# Editing a nanobody against a bacterial four helix bundle protein

The target, a four helix bundle protein from bacteria: MKDFRKLNVWQKAHELALEVYGATASFPRDEIYGLTSQIRRACVSIPANIAEGCGGQGDAEFGRFLQIAMGSASELEYHLILARELGFLKEEDSASLNKQVTEVKRMITVLIQRVKRLAVGSQPSTLRSQRSAVAESR

The starting nanobody, numbered sequentially along its chain: QVQLVESGGGLVRTGGSLRLSCAASGSINQKYKRKWYRQAPGLQREWIATIGLVSDPTYASSVEGRFTGSRENEETVYLYLNNLEPEDTAVYYCEVVLYYTGESYWGQGTQVTVSS

All structures and binding outcomes here are computed predictions rather than measurements.

## Candidate 1: V54I

On a first prediction, V54I seems to hurt binding. In the binder's CDR2 loop, V54 rests against target Q11, K12 and E15, and its backbone hydrogen bonds to E15. Isoleucine adds only a methylene group, yet the candidate has no reliable pose, which suggests a close fit around valine. The starting design remains the incumbent.

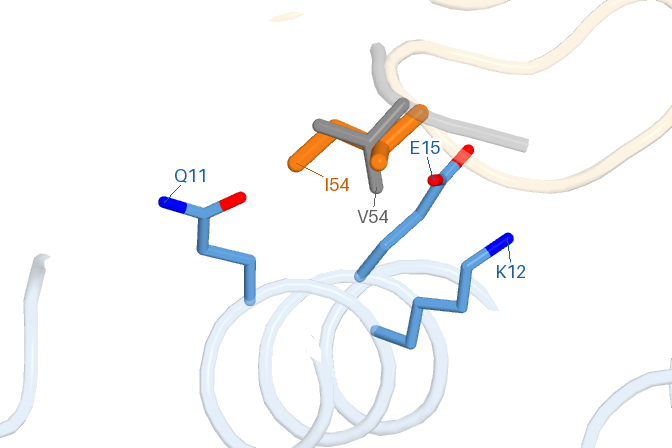
V54I beside target Q11, K12 and E15, with the old side chain gray, the new one orange and target residues blue. Dashes in these pictures mark polar contacts in a single prediction; the description keeps to bonds found in a majority of the models.

## Candidate 2: Y99W

For the Y99W variant, the predicted strength of binding shrinks. In CDR3, binder Y99 lies against target L18 and E19 and shares a backbone-to-backbone hydrogen bond with G22. Tryptophan leaves the binder's placement uncertain, perhaps because its larger ring cannot sit as tyrosine does. The edit is dropped.

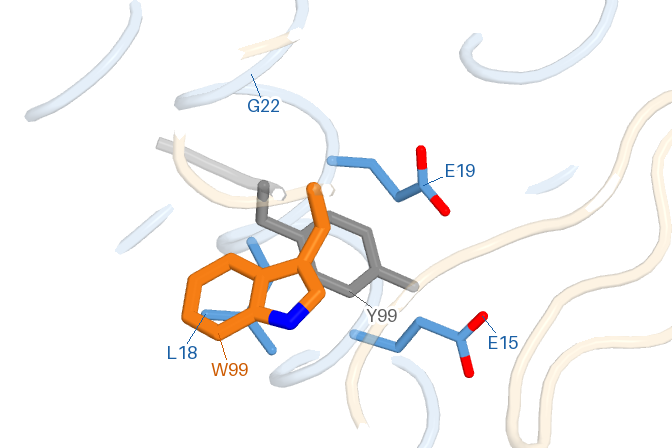
Y99W with target E15, L18, E19 and G22.

## Candidate 3: V54I + Y99R

Bearing V54I + Y99R, the binder is predicted to hold the target less strongly. The edits replace both the valine beside target Q11, K12 and E15 and the ring beside L18 and E19, and no dependable pose emerges. Since V54I is unfavorable alone, the arginine's own effect is unknown. Neither edit is kept.

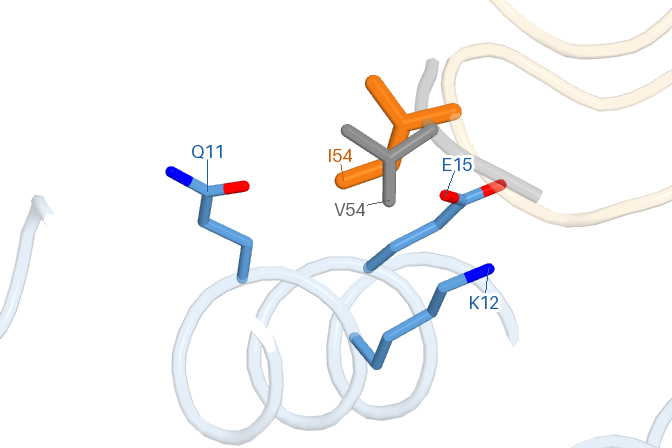
V54I with target Q11, K12 and E15.

## Candidate 4: S55R + Y99H

In the model, S55R + Y99H appears to weaken binding. Binder S55, in CDR2, hydrogen bonds to target E15 through both backbone and hydroxyl. Arginine may be too long to reproduce that arrangement, while histidine offers target L18 a smaller, more polar ring. The pose is uncertain and the effects cannot be separated. The incumbent stands.

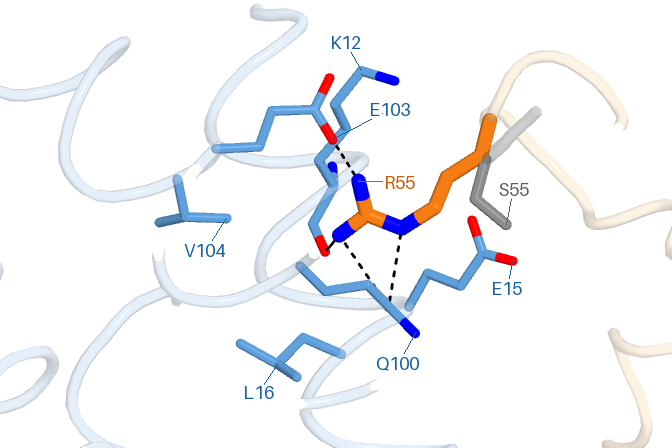
S55R with target K12, E15, L16, Q100, E103 and V104.

## Candidate 5: G52L

With G52L, the computed strength of binding grows. Binder G52, in CDR2, only grazes target E15, whereas leucine reaches E19 and Q100, plausibly filling space between two helices. Elsewhere, binder Y37 gains a hydrogen bond to target E92 and binder T58 meets S96, while binder K31 and L53 lose their packing against L18 and E15, respectively. This candidate becomes the incumbent.

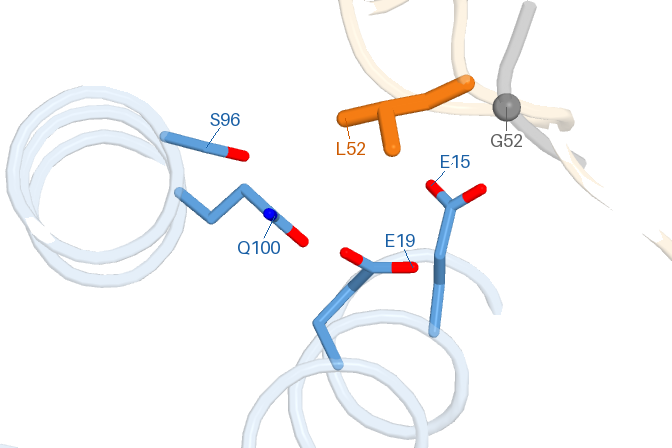
G52L with target E15, E19, S96 and Q100.

## Candidate 6: K33H + K35Y + L53Y

Carrying K33H + K35Y + L53Y, the nanobody is expected to bind far less strongly. In the incumbent, the CDR1 lysines K33 and K35 form salt bridges with target E19 and E92, and the binder's L53 backbone bonds to E15. The candidate cannot be placed reliably. Removing positive charge opposite an acidic surface may contribute, as may the added bulk. All three edits are discarded.

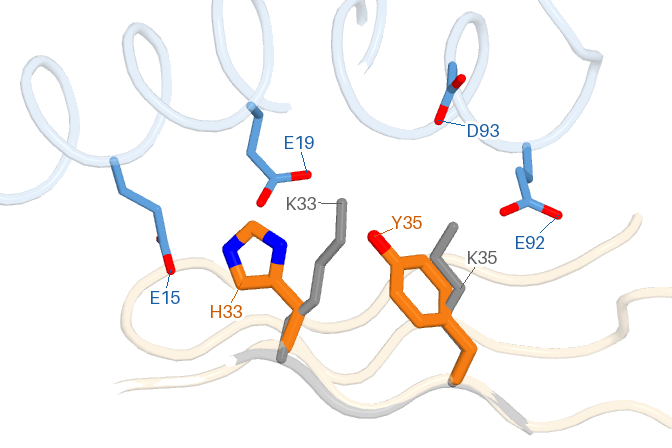
K33H and K35Y, laid onto the earlier design's pose, with target E15, E19, E92 and D93.

## Candidate 7: L52H + L53R + T58D

By prediction, L52H + L53R + T58D seems to help binding. Within CDR2, H52 trades leucine's packing for hydrogen bonds to target E19 and S96, while R53 keeps the backbone bond to E15. Binder D58 still touches target S96, now hydrogen bonds to it, and forms a salt bridge with K99.

Together these changes apparently outweigh two costs: binder Y99 loses a hydrogen bond to target E19, and binder K35 comes near the like charge of target K90. All three edits enter the incumbent, though none can be credited individually.

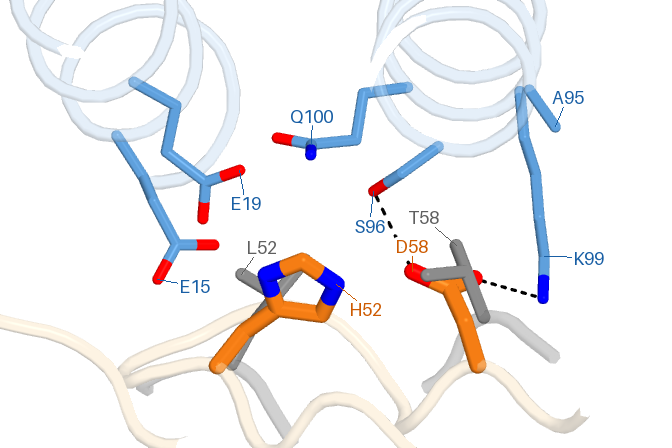
L52H and T58D with target E15, E19, A95, S96, K99 and Q100.

## Candidate 8: R53P

For R53P, modelled binding strength falls sharply. Binder R53 hydrogen bonds to target E15 through its backbone. Proline has no amide hydrogen to donate and also restricts the loop's shape, either of which could explain why no credible pose is found. Arginine stays.

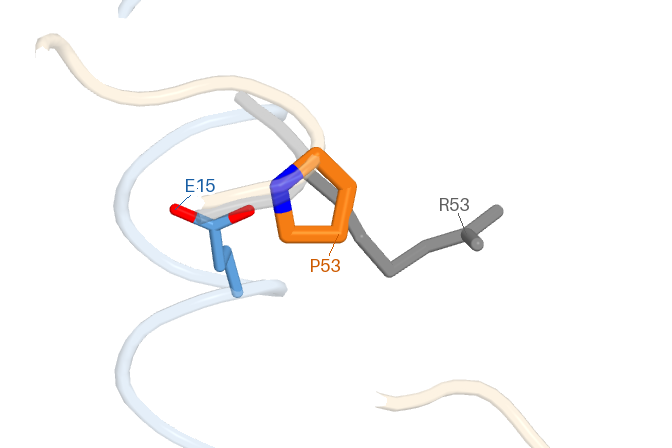
R53P with target E15.

## Candidate 9: K33S + H52L

Bearing K33S + H52L, the binder is predicted to grip the target more strongly. Binder K33 has salt bridges to target E19 and D93, which serine replaces with a hydrogen bond to E19. The restored L52 exchanges histidine's hydrogen bonds for packing against target E15, E19 and Q100. Binder Y99 shifts a hydrogen bond from target E15 to E19, and binder K35 loses its salt bridge to E92.

A close fit around target E19 may therefore matter more than charge pairing. Both edits are carried forward.

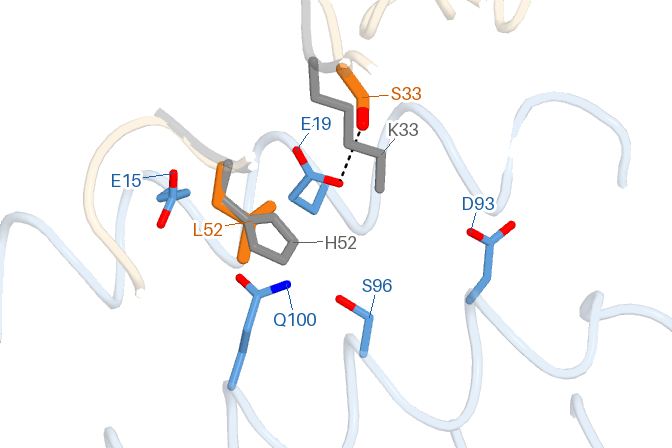
H52L and K33S with target E15, E19, D93, S96 and Q100.

## Candidate 10: R53L

The calculation suggests that R53L hurts binding. Leucine preserves the backbone bond to target E15, and binder K35 no longer sits near target K90, so the contacts do not explain the loss. Arginine may offer a longer-range attraction to this acidic surface. The incumbent keeps R53.

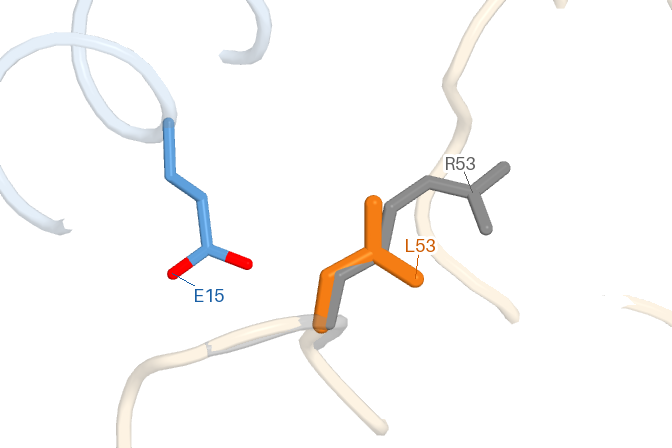
R53L with target E15.

## Candidate 11: Y99E

For the Y99E variant, expected binding strength shrinks greatly. Binder Y99 covers target L18 and E19 and hydrogen bonds to E19 and the G22 backbone. Glutamate removes the ring and would put a negative charge beside E19, a likely reason that the candidate lacks a trustworthy pose. The edit is rejected.

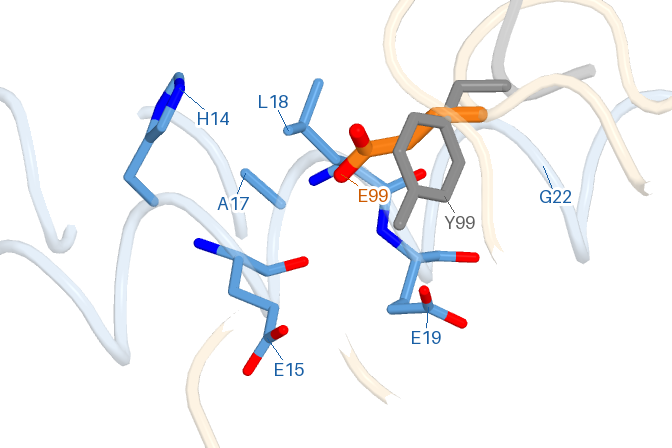
Y99E, laid onto the earlier design's pose, with target H14, E15, A17, L18, E19 and G22.

## Candidate 12: V54R

With V54R, the nanobody is computed to bind much less strongly. Arginine retains the backbone bond and packing at target E15 but gives up valine's contacts with Q11 and K12. Binder S33 also loses its hydrogen bond to target E19. Taken with V54I, this points to a site that suits a compact side chain, even with an acid nearby. Valine stays.

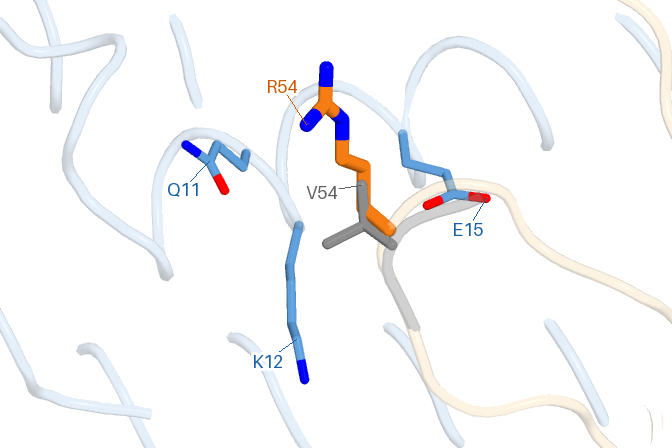
V54R with target Q11, K12 and E15.

## Candidate 13: D58T

In the prediction, D58T seems to aid binding. Returning to threonine gives up the hydrogen bond to target S96 and the salt bridge to K99, but the side chain now nestles against A95, S96 and K99. Binder T50 also meets target S96, and the close approach of binder K35 to target K90 disappears.

Packing may be worth more here than a salt bridge that competes with water. The reversion joins the incumbent, showing that an edit accepted within a group is worth testing alone.

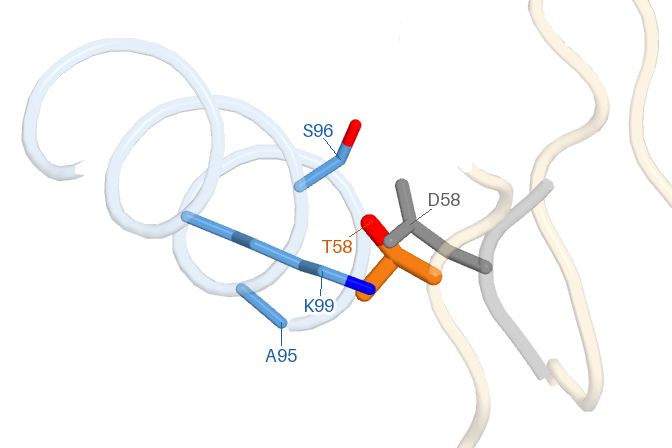
D58T with target A95, S96 and K99.

## Candidate 14: T50P + V54I

For T50P + V54I, predicted binding strength drops steeply. Binder T50 rests on target S96, and binder V54 on Q11, K12 and E15; their replacements yield no dependable pose. Proline may distort the strand entering CDR2, compounding an isoleucine edit that is unfavorable in the starting design. The incumbent is unchanged.

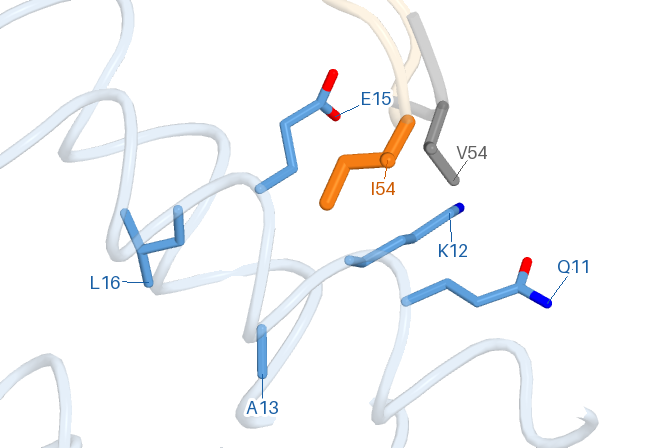
V54I, laid onto the earlier design's pose, with target Q11, K12, A13, E15 and L16.

## Candidate 15: S33I + S55G

Carrying S33I + S55G, the binder is expected to hold the target far more weakly. The edits remove the hydroxyls through which binder S33 and S55 bond to target E19 and E15, and glycine may also loosen CDR2. Either edit could account for the uncertain pose, and neither is retained.

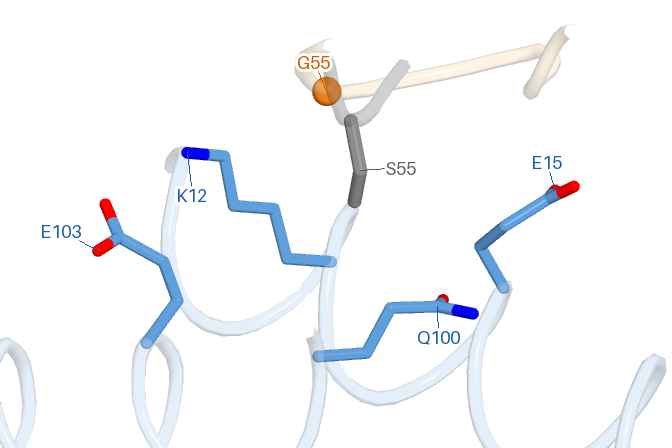
S55G with target K12, E15, Q100 and E103.

## Candidate 16: G102W

As modelled, G102W appears to hinder binding. Binder G102, in CDR3, scarcely reaches target G22 and A25, while tryptophan lies against both and against Y21. However, binder Y99 loses its backbone bond to target G22, suggesting that the bulky ring gains surface by displacing the loop. Glycine stays.

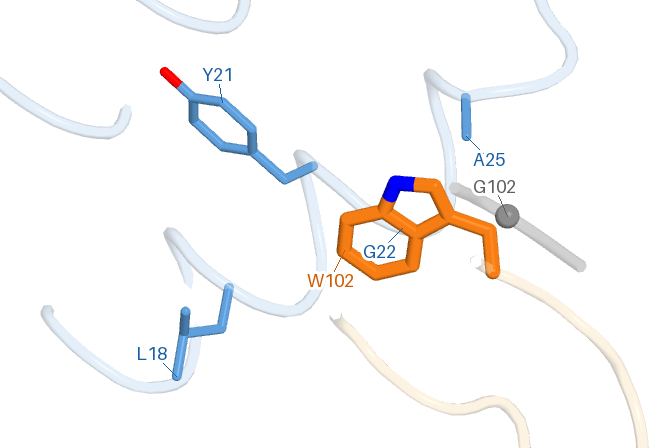
G102W with target L18, Y21, G22 and A25.

## Candidate 17: Y99I

For the Y99I variant, computed binding strength declines. Isoleucine still touches target L18 but loses tyrosine's contacts with E19 and the backbone bond to G22. New packing between binder K35 and target E92 evidently does not compensate. Hydrophobic character alone seems insufficient here, and the incumbent stands.

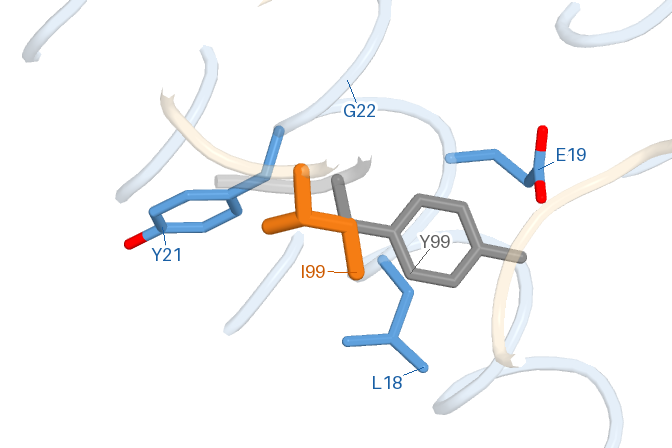
Y99I with target L18, E19, Y21 and G22.

## The resulting design: K33S + G52L + L53R

Candidate 13 is the best design overall and is predicted to bind far more strongly than the starting nanobody.

Its sequence is: QVQLVESGGGLVRTGGSLRLSCAASGSINQKYSRKWYRQAPGLQREWIATILRVSDPTYASSVEGRFTGSRENEETVYLYLNNLEPEDTAVYYCEVVLYYTGESYWGQGTQVTVSS

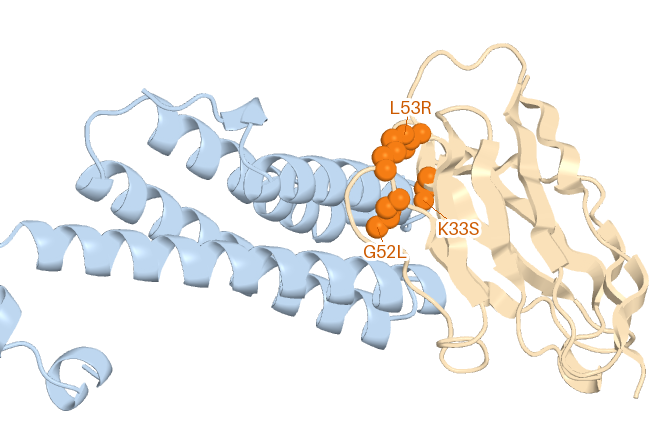
The whole final complex, with the target pale blue, the binder pale orange and side chains that differ from the start as orange spheres.

## What this target wants from a binder

The predictions favor a binder organized around target E15 and E19. The backbone of binder residues 53 to 55 and the S55 hydroxyl hold E15, while binder S33 and Y99 hydrogen bond to E19. The preferred binder side chains are a space-filling leucine at 52, arginine over leucine at 53, a compact valine at 54, and tyrosine at 99, which combines packing against target L18 with hydrogen bonding.

Across the target's other contacted helix, the predictions favor threonine over aspartate at binder position 58, against A95, S96 and K99. Support comes from binder K35 pairing with target D93, framework Y37 and W47 meeting E92, binder T50 touching S96, and the binder's P57 backbone bonding to K99.

They disfavor proline at binder position 53, larger side chains at 54, tryptophan at 102 and the tested replacements of Y99, especially glutamate. Proline at 50, loss of both serine hydroxyls at 33 and 55, and rings at 33, 35 and 53 also look unfavorable, although that evidence comes only from combined edits.